# Substitutions in a minibinder against a Streptosporangiales anti-sigma factor antagonist

The target was an anti-sigma factor antagonist from Streptosporangiales, or possibly one domain of that protein. Its binding site was a mostly helical surface with a nonpolar middle and basic side chains around the edges. Every structure and binding outcome described here was computed, and none was measured.

Target sequence: MITVSPGEGPDEARTGVAFSLVRRSTHTIIRLRGEIDIATAPALRERLLGVLRPGMGVIILDLSGVSFCDASGLGVLVGIHHHATAVGVTLRLTALHPRVTRLLHIHGLDRVLTIYPALADALTRD

Starting binder, 65 residues: SKEKLEKMYKKLIEIFEEMAEAETPEEKKKLKKKYKKFMKKLFKYKREQGELTEDQEEYLELLAA

A model of the two together, with the target as the first chain:
Amino acid sequence: MITVSPGEGPDEARTGVAFSLVRRSTHTIIRLRGEIDIATAPALRERLLGVLRPGMGVIILDLSGVSFCDASGLGVLVGIHHHATAVGVTLRLTALHPRVTRLLHIHGLDRVLTIYPALADALTRD
Amino acid sequence: SKEKLEKMYKKLIEIFEEMAEAETPEEKKKLKKKYKKFMKKLFKYKREQGELTEDQEEYLELLAA
């Protein structure tokens, strides 16, 4: 058994991304809170991949609580997009902080990812 | 050329996915260096092609610091 140090017990704000999921009849809303960076990206990636199933239709990723995202965070978003596409699930991103939107644009990822300004916009498509 | 840019963007996406999977400090440090080096190469090439935006120019300057 690998002994794990209690790395996120005392100060969870910097070591994890809070994840909540709400299923509706035509879509699933996943709400994220925290910072997506090189420390938090692997766990977030595994959790998001664990949610993806063929036949889910639309997943809306609400980033309103995401205050910071670096290149590792972009990697999570791109990787989830690729896996969703492979299983026929439409991924929509919404409510991005302006800094995160700019980072996506700088890397040309706004041409790959589907982004809506607000949750309401992401809900009214299709 | 457009083919070269497309190949570079595909490579960038691969680097992003590797960074998201990295777990050890050594892997994270190595991939961060790989990312920075690749971004400099990509943006310098885009500048030569006349396709680098002002935001990308500023980002390239930050990478060089």
């Amino acid at each position: 058994m690998i002994t794990v140090s209690p790395g996120e017990g005392p100060d969870e704000a910097r070591t994890g991304v809070a994840f909540s999921l709400v299923r509706r009849s035509t879509h699933t809303i996943i709400r994220l809170r925290g910072e997506i960076d090189i420390a938090t990206a692997p766990a977030l990636r595994e959790r998001l991949l664990g949610v993806l199933r063929p036949g889910m239709g639309v997943i809306i990723l609400d980033l309103s609580g995401v205050s910071f995202c670096d290149a590792s965070g972009l990697g999570v978003l791109v990787g989830i997009h690729h896996h969703a596409t492979a299983v026929g699930v439409t991924l929509r991103l919404t409510a991005l902080h302006p800094r995160v939107t700019r980072l996506l644009h700088i890397h040309g990822l706004d041409r790959v990812l589907t982004i809506y300004p607000a949750l309401a916009d992401a809900l009214t498509r299709d | 050329s457009k083919e070269k840019l497309e190949k570079m963007y595909k490579k960038l996406i691969e680097i992003f996915e590797e960074m998201a999977e990295a777990e050890t400090p050594e892997e994270k440090k190595k991939l961060k260096k790989k990312y920075k080096k690749f971004m400099k190469k990509l943006f310098k090439y885009k500048r030569e092609q006349g396709e680098l935006t002002e935001d990308q120019e500023e980002y390239l300057e930050l990478l060089a610091a």

In the starting model, the binder's first helix lay across target A71, L74, G75, V76, V78 and G79, with polar contacts to R45 and H82. Its second helix reached target I38, A71, I106 and H107, and its third rested on I106 and H107. All substitutions were in the binder, and each mutant was built on and compared with the current lead, meaning the best design up to that point.

## A20L

A20L, when placed in the starting design, shifted predicted binding unfavorably. Binder A20, in the first helix, sat against target G75 and V76. Leucine kept those contacts and reached target A41 and R45 as well, but binder M19 lost its packing on target A71, and binder E21 lost its packing on R45. The larger side chain probably disturbed a close fit between helices, costing its neighbors more than it added. The lead did not change.

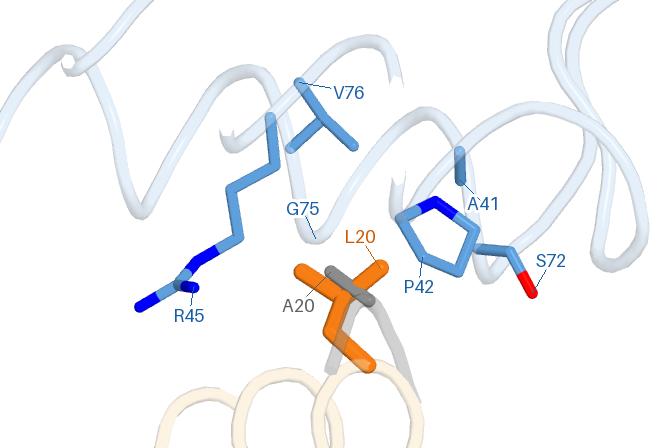
A20L near target A41, R45, G75 and V76, with the old side chain gray, the new one orange and target residues blue. These views use one predicted model apiece and draw its polar contacts as dashes; some don't hold up in repeat predictions, and the text doesn't count them.

## D55V

The binder bearing D55V underperformed the current lead in the predictions. Binder D55, in the third helix, packed against target I106, while valine touched both I106 and R102. The contacts alone did not explain the decline. One possibility is that an acidic group suits the neighborhood of the positive R102 better than a nonpolar one does. Aspartate stayed.

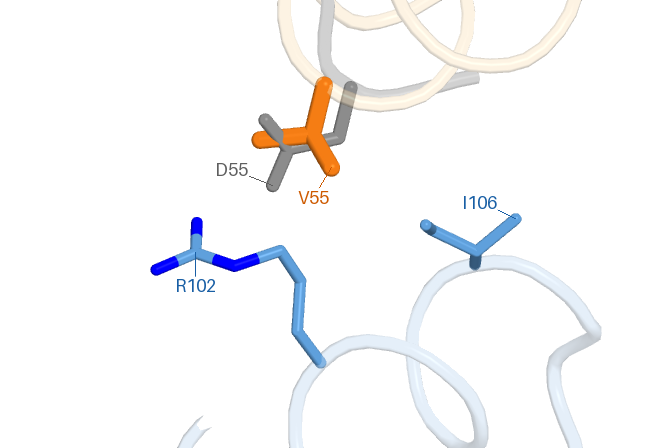
D55V beside target R102 and I106.

## F16Y

The F16Y variant was predicted to be a far worse binder than the current lead. Binder F16, in the first helix, lay against target A71, L74, G75, H107 and L109. Tyrosine made a hydrogen bond to the H107 backbone and still packed on H107 and L109, but lost A71, L74 and G75. This largely nonpolar patch apparently could not take the extra length and polarity of a hydroxyl without displacing the ring. The substitution was dropped.

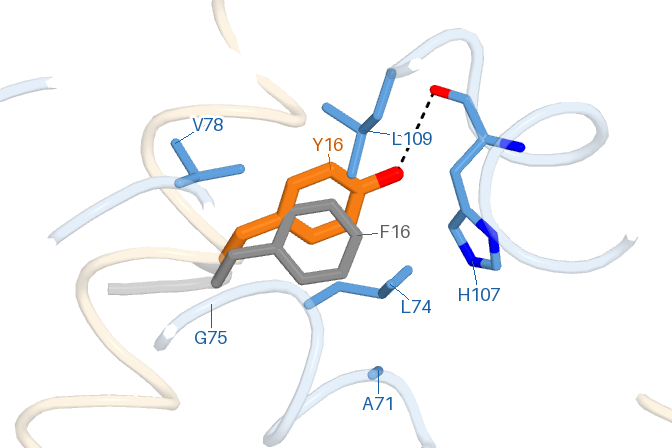
F16Y among target A71, L74, G75, H107 and L109.

## F16L and A20Q

F16L with A20Q was a probable improvement, according to the models. Binder L16 packed steadily only on target A71, a much smaller footprint than phenylalanine's. Binder Q20 kept target G75 and V76 and added packing and a hydrogen bond with R45. Elsewhere, binder I13 gained target L109 and binder E17 gained V78, while binder E21 lost its packing on R45.

The new neighboring contacts suggested that the first helix had settled differently, though this mutant alone could not show which substitution helped. It became the current lead, carrying both forward.

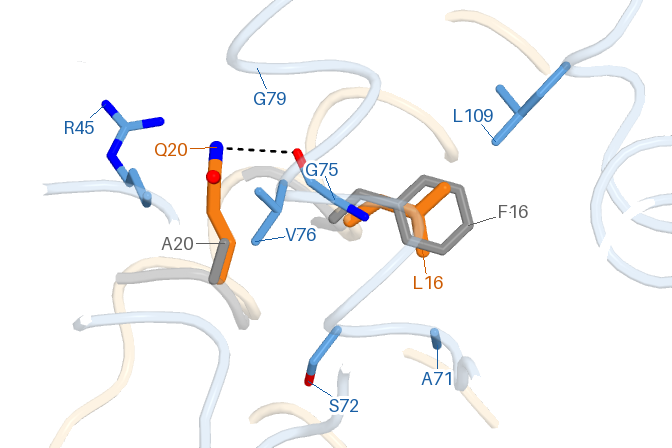
F16L and A20Q near target R45, A71, G75, V76 and L109.

## E58D

E58D left predicted binding essentially unchanged. In this background, neither glutamate nor aspartate at this third-helix position made steady contact with the target, so shortening the side chain had little to disturb. The lead kept E58.

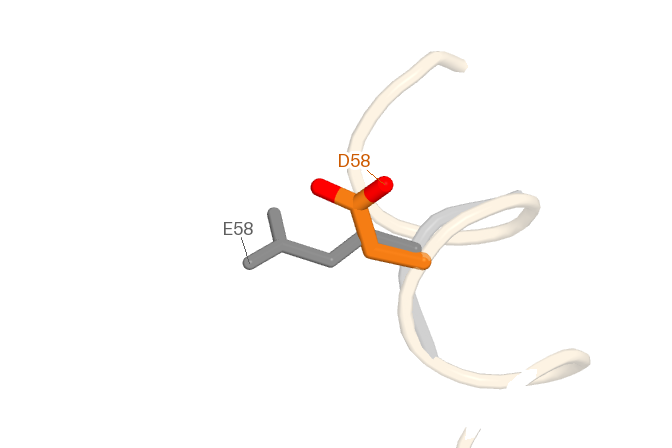
E58D, with no target residue near enough to be drawn.

## E17F and Y59F

E17F and Y59F, placed together in the current lead, left modelled binding about where it was. Binder E17, in the first helix, had packed on target V78 and G79 and hydrogen-bonded to H82. Phenylalanine packed on G79 and H82 instead. In the third helix, binder F59 retained target I106 and H107 but lost tyrosine's contact with L103. Binder M19 also came off target A71, and binder Q20 came off V76. New ring packing may have offset the losses, but the two effects could not be separated, and neither substitution was kept.

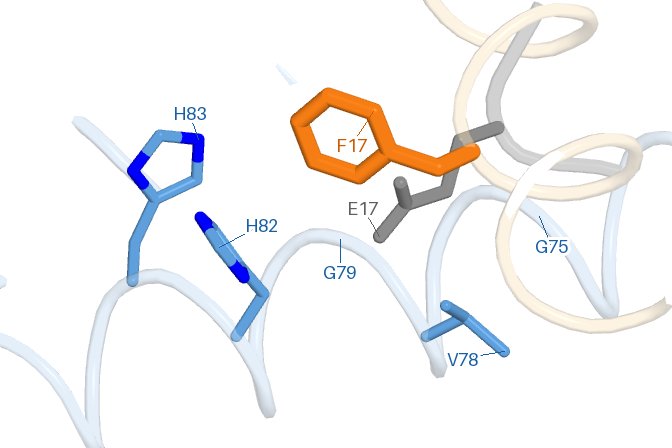
E17F near target V78, G79 and H82.

## Q20A

The binder bearing Q20A outperformed the current lead in the predictions. Returning to alanine gave up glutamine's packing and hydrogen bond with target R45, while preserving the contacts with G75 and V76. Binder E21 regained its packing on R45, and binder K28, in the second helix, gained a hydrogen bond to the backbone of target I38.

As with A20L, a long side chain here seemed to compete with E21 for the arginine. This mutant became the current lead. Its only difference from the start was F16L, which therefore accounted for the predicted gain over that design.

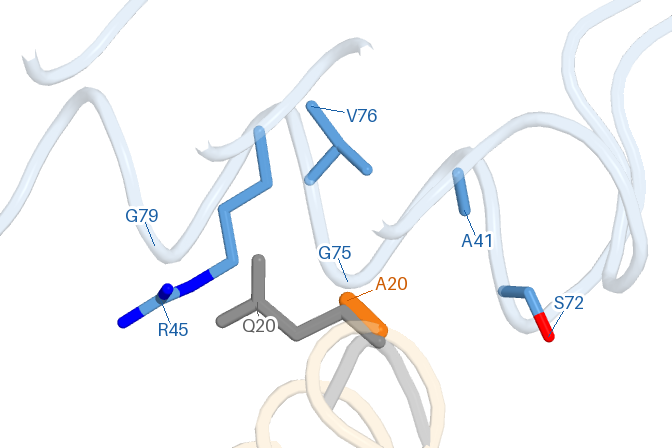
Q20A facing target R45, G75 and V76.

## L12E

The L12E variant was computed to be about as good a binder as the current lead. Both leucine and glutamate at this first-helix position packed on target H107. Binder E6 picked up a salt bridge with target R111, and binder L16 added H107 and L109, without a net benefit. Position 12 was probably exposed enough for a carboxylate to stay solvated. L12 was retained.

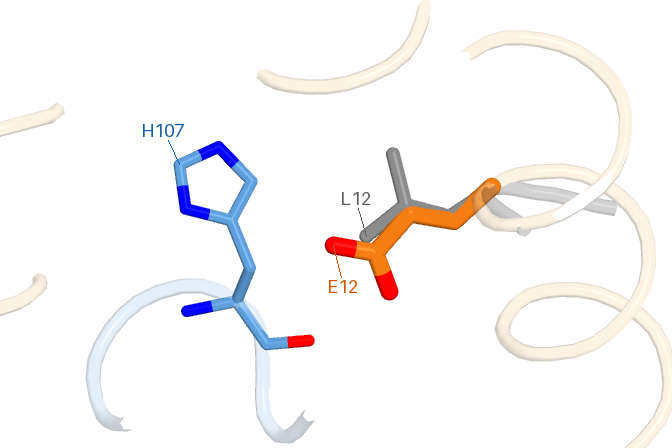
L12E beside target H107.

## Y9Q and A22S

Y9Q with A22S came out of the modelling as a probable wash. Binder Y9, in the first helix, only grazed target H107, G108 and R111, whereas glutamine hydrogen-bonded to the H107 backbone. Binder A22, in the loop after that helix, brushed target P42, and serine brushed both I38 and P42. Both positions seemed peripheral, where a new hydrogen bond may do little more than replace one with water. The lead stayed as it was.

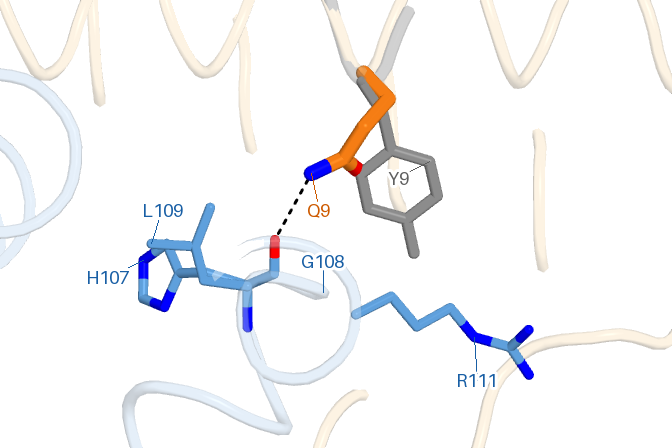
Y9Q near target H107, G108 and R111.

## A20S

A20S made no real difference to predicted binding. Serine packed on target G75 and V76 just as alanine had. Together with the leucine and glutamine results, this suggested that size mattered more than polarity at binder position 20. Glycine has no side chain, so the opposing helix can come close and leave little spare room. Alanine remained in the lead.

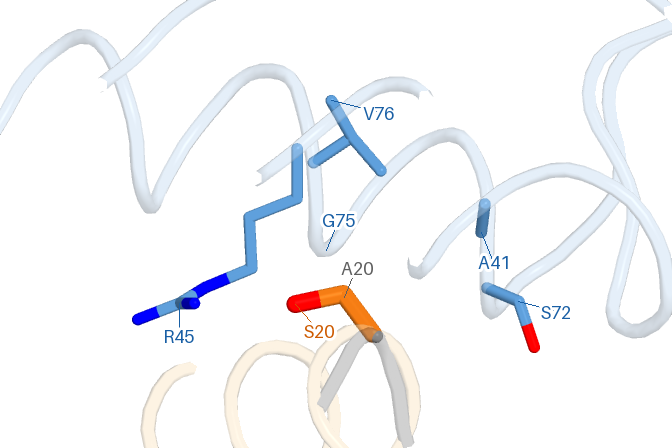
A20S facing target G75 and V76.

## D55E

D55E, when placed in the current lead, left expected binding roughly where it was. In this lead, binder D55 packed on target R102 and I106 and formed a salt bridge with R102. Glutamate kept the packing but lost the bridge, and binder E58 lost its own bridge to R102. Those particular pairings were evidently dispensable. Since valine had fared worse earlier, a negative charge nearby may have mattered more than exact geometry. D55 stayed.

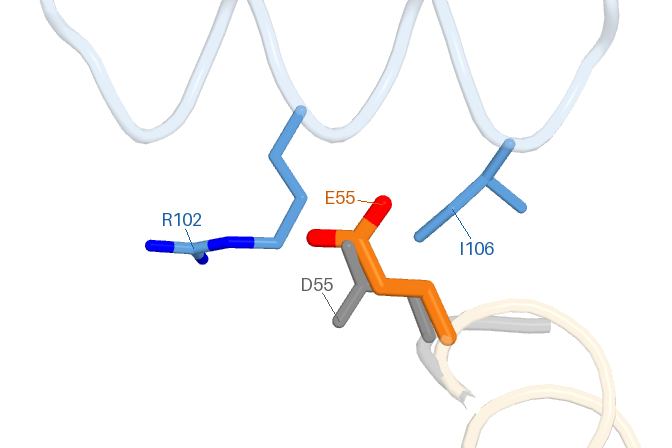
D55E beside target R102 and I106.

## L16D and E17Y

The binder bearing L16D and E17Y fell far below the current lead in the predictions. Previously, binder L16 had packed on target A71, and binder E17 had packed on G79 and hydrogen-bonded to H82. The mutant could not be placed on the target with confidence, so no new contacts could be assigned. Burying aspartate against a nonpolar surface was a plausible cause, especially as an aromatic at position 17 had been tolerated in another pair. Tyrosine's share remained unknown, and both were discarded.

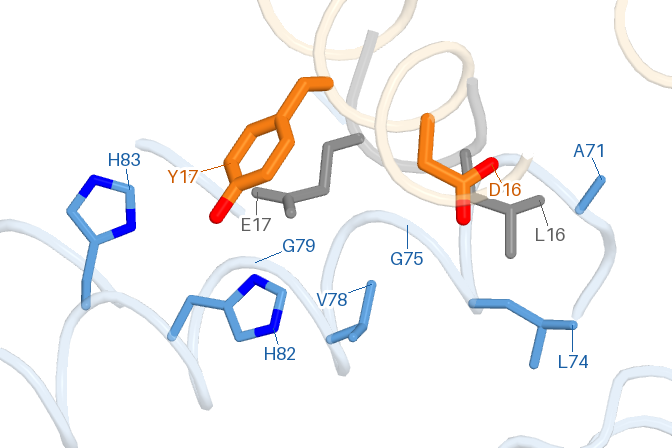
L16D and E17Y laid onto the earlier design's pose, near target A71, L74, G75, G79 and H82.

## Y35M

The Y35M variant was predicted to bind worse than the current lead. Binder Y35, in the second helix, packed on target A71 and H107 and hydrogen-bonded to H107. Methionine made no steady target contact. Binder K28 also lost its hydrogen bond to target I38, and binder Y59 lost L103.

New packing of binder L16 on target L74 and L109, and of binder E23 on P42, did not compensate. A flexible thioether probably could not replace a rigid ring with a well-placed hydroxyl. Tyrosine was kept.

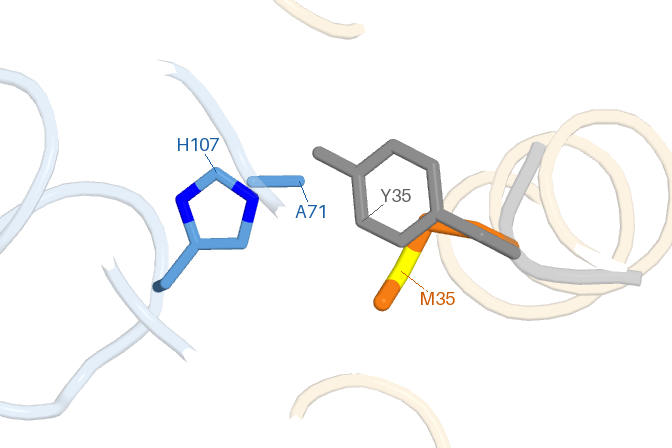
Y35M near target A71 and H107.

## E6D and Y9D

E6D with Y9D was predicted to be a probable wash. Binder position 6, early in the first helix, had no steady target contact with either acid. Binder D9 exchanged tyrosine's glancing contacts for a salt bridge with target R111. As in the L12E mutant, pairing with this arginine brought no evident gain, perhaps because exposed charges are already well solvated. Neither substitution was carried forward.

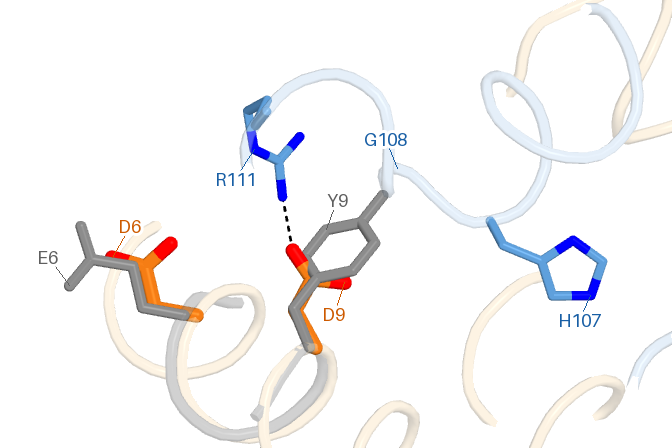
E6D and Y9D, with target H107, G108 and R111.

## E58D in the L16/A20 background

E58D left computed binding about the same here too. This time binder E58 had a salt bridge with target R102 to lose, and the shorter aspartate made no steady contact, while binder E23 gained packing on target P42. In agreement with D55E, the bridge appeared to contribute little. The lead was unchanged.

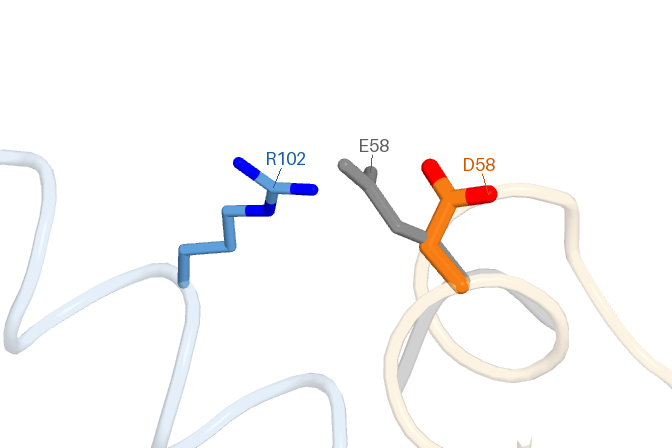
E58D near target R102.

## Y59F

Y59F alone, placed in the current lead, had no appreciable effect on predicted binding. Removing the hydroxyl cost binder residue 59 its contact with target L103, but the ring still packed on I106 and H107. The hydroxyl thus seemed optional at this position. The lead kept Y59.

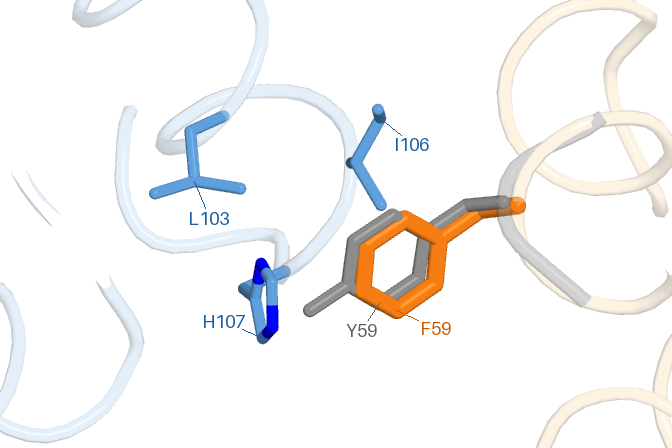
Y59F against target L103, I106 and H107.

## Y9F and L16K

The binder bearing Y9F and L16K was predicted to underperform the current lead by a wide margin. Binder Y9 had only skimmed the target, and binder L16 had packed on target A71. The models gave no reliable placement for the mutant. Lysine was the likelier cause, since position 9 had tolerated glutamine and aspartate in other pairs, and the other mutant with a charge at position 16 had also lost its pose. Neither substitution was isolated, and neither was kept.

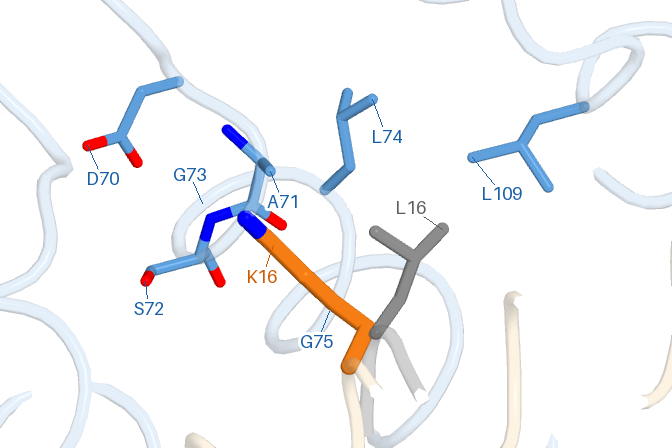
L16K laid onto the earlier design's pose, near target A71, L74, G75 and L109.

## The final design

The best design overall was the one produced by Q20A, which differed from the start only by F16L.

Final sequence: SKEKLEKMYKKLIEILEEMAEAETPEEKKKLKKKYKKFMKKLFKYKREQGELTEDQEEYLELLAA

It was predicted to bind far better than the starting design, with a confidently modelled interface. Because leucine touched less of the target than phenylalanine had, the gain probably came from a better fit of the surrounding helices.

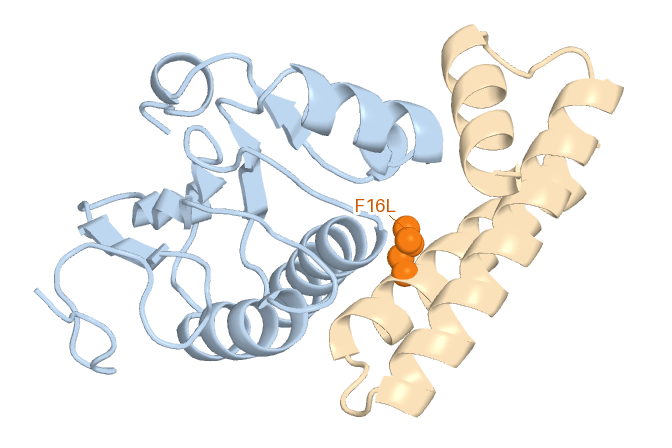
The final complex, with the target pale blue, the binder pale orange and the side chain that differs from the start as orange spheres.

## What the predictions favor against this target

The predictions favored a moderately sized, nonpolar side chain at binder position 16, with leucine against target A71 the best tried. They favored a small residue, alanine or serine, at position 20 over target G75 and V76, leaving binder E21 room to meet R45. Tyrosine was preferred at binder position 35, where it packed on target A71 and hydrogen-bonded to H107.

In the third helix, either acid served at position 55 near target R102, and either tyrosine or phenylalanine at position 59 over I106 and H107. Binder I13, M19, K28, M39, F43 and Q56 also contributed contacts, but their requirements went untested. Binder positions 6, 9, 12, 17, 22 and 58 tolerated change in at least some mutants, and extra polar contacts there brought no clear predicted gain.

The models argued against tyrosine at binder position 16, and probably against either charge there. They also disfavored long side chains at 20, methionine at 35 and valine at 55. Overall, they favored a close fit on the target's nonpolar center over additional contacts at its edges.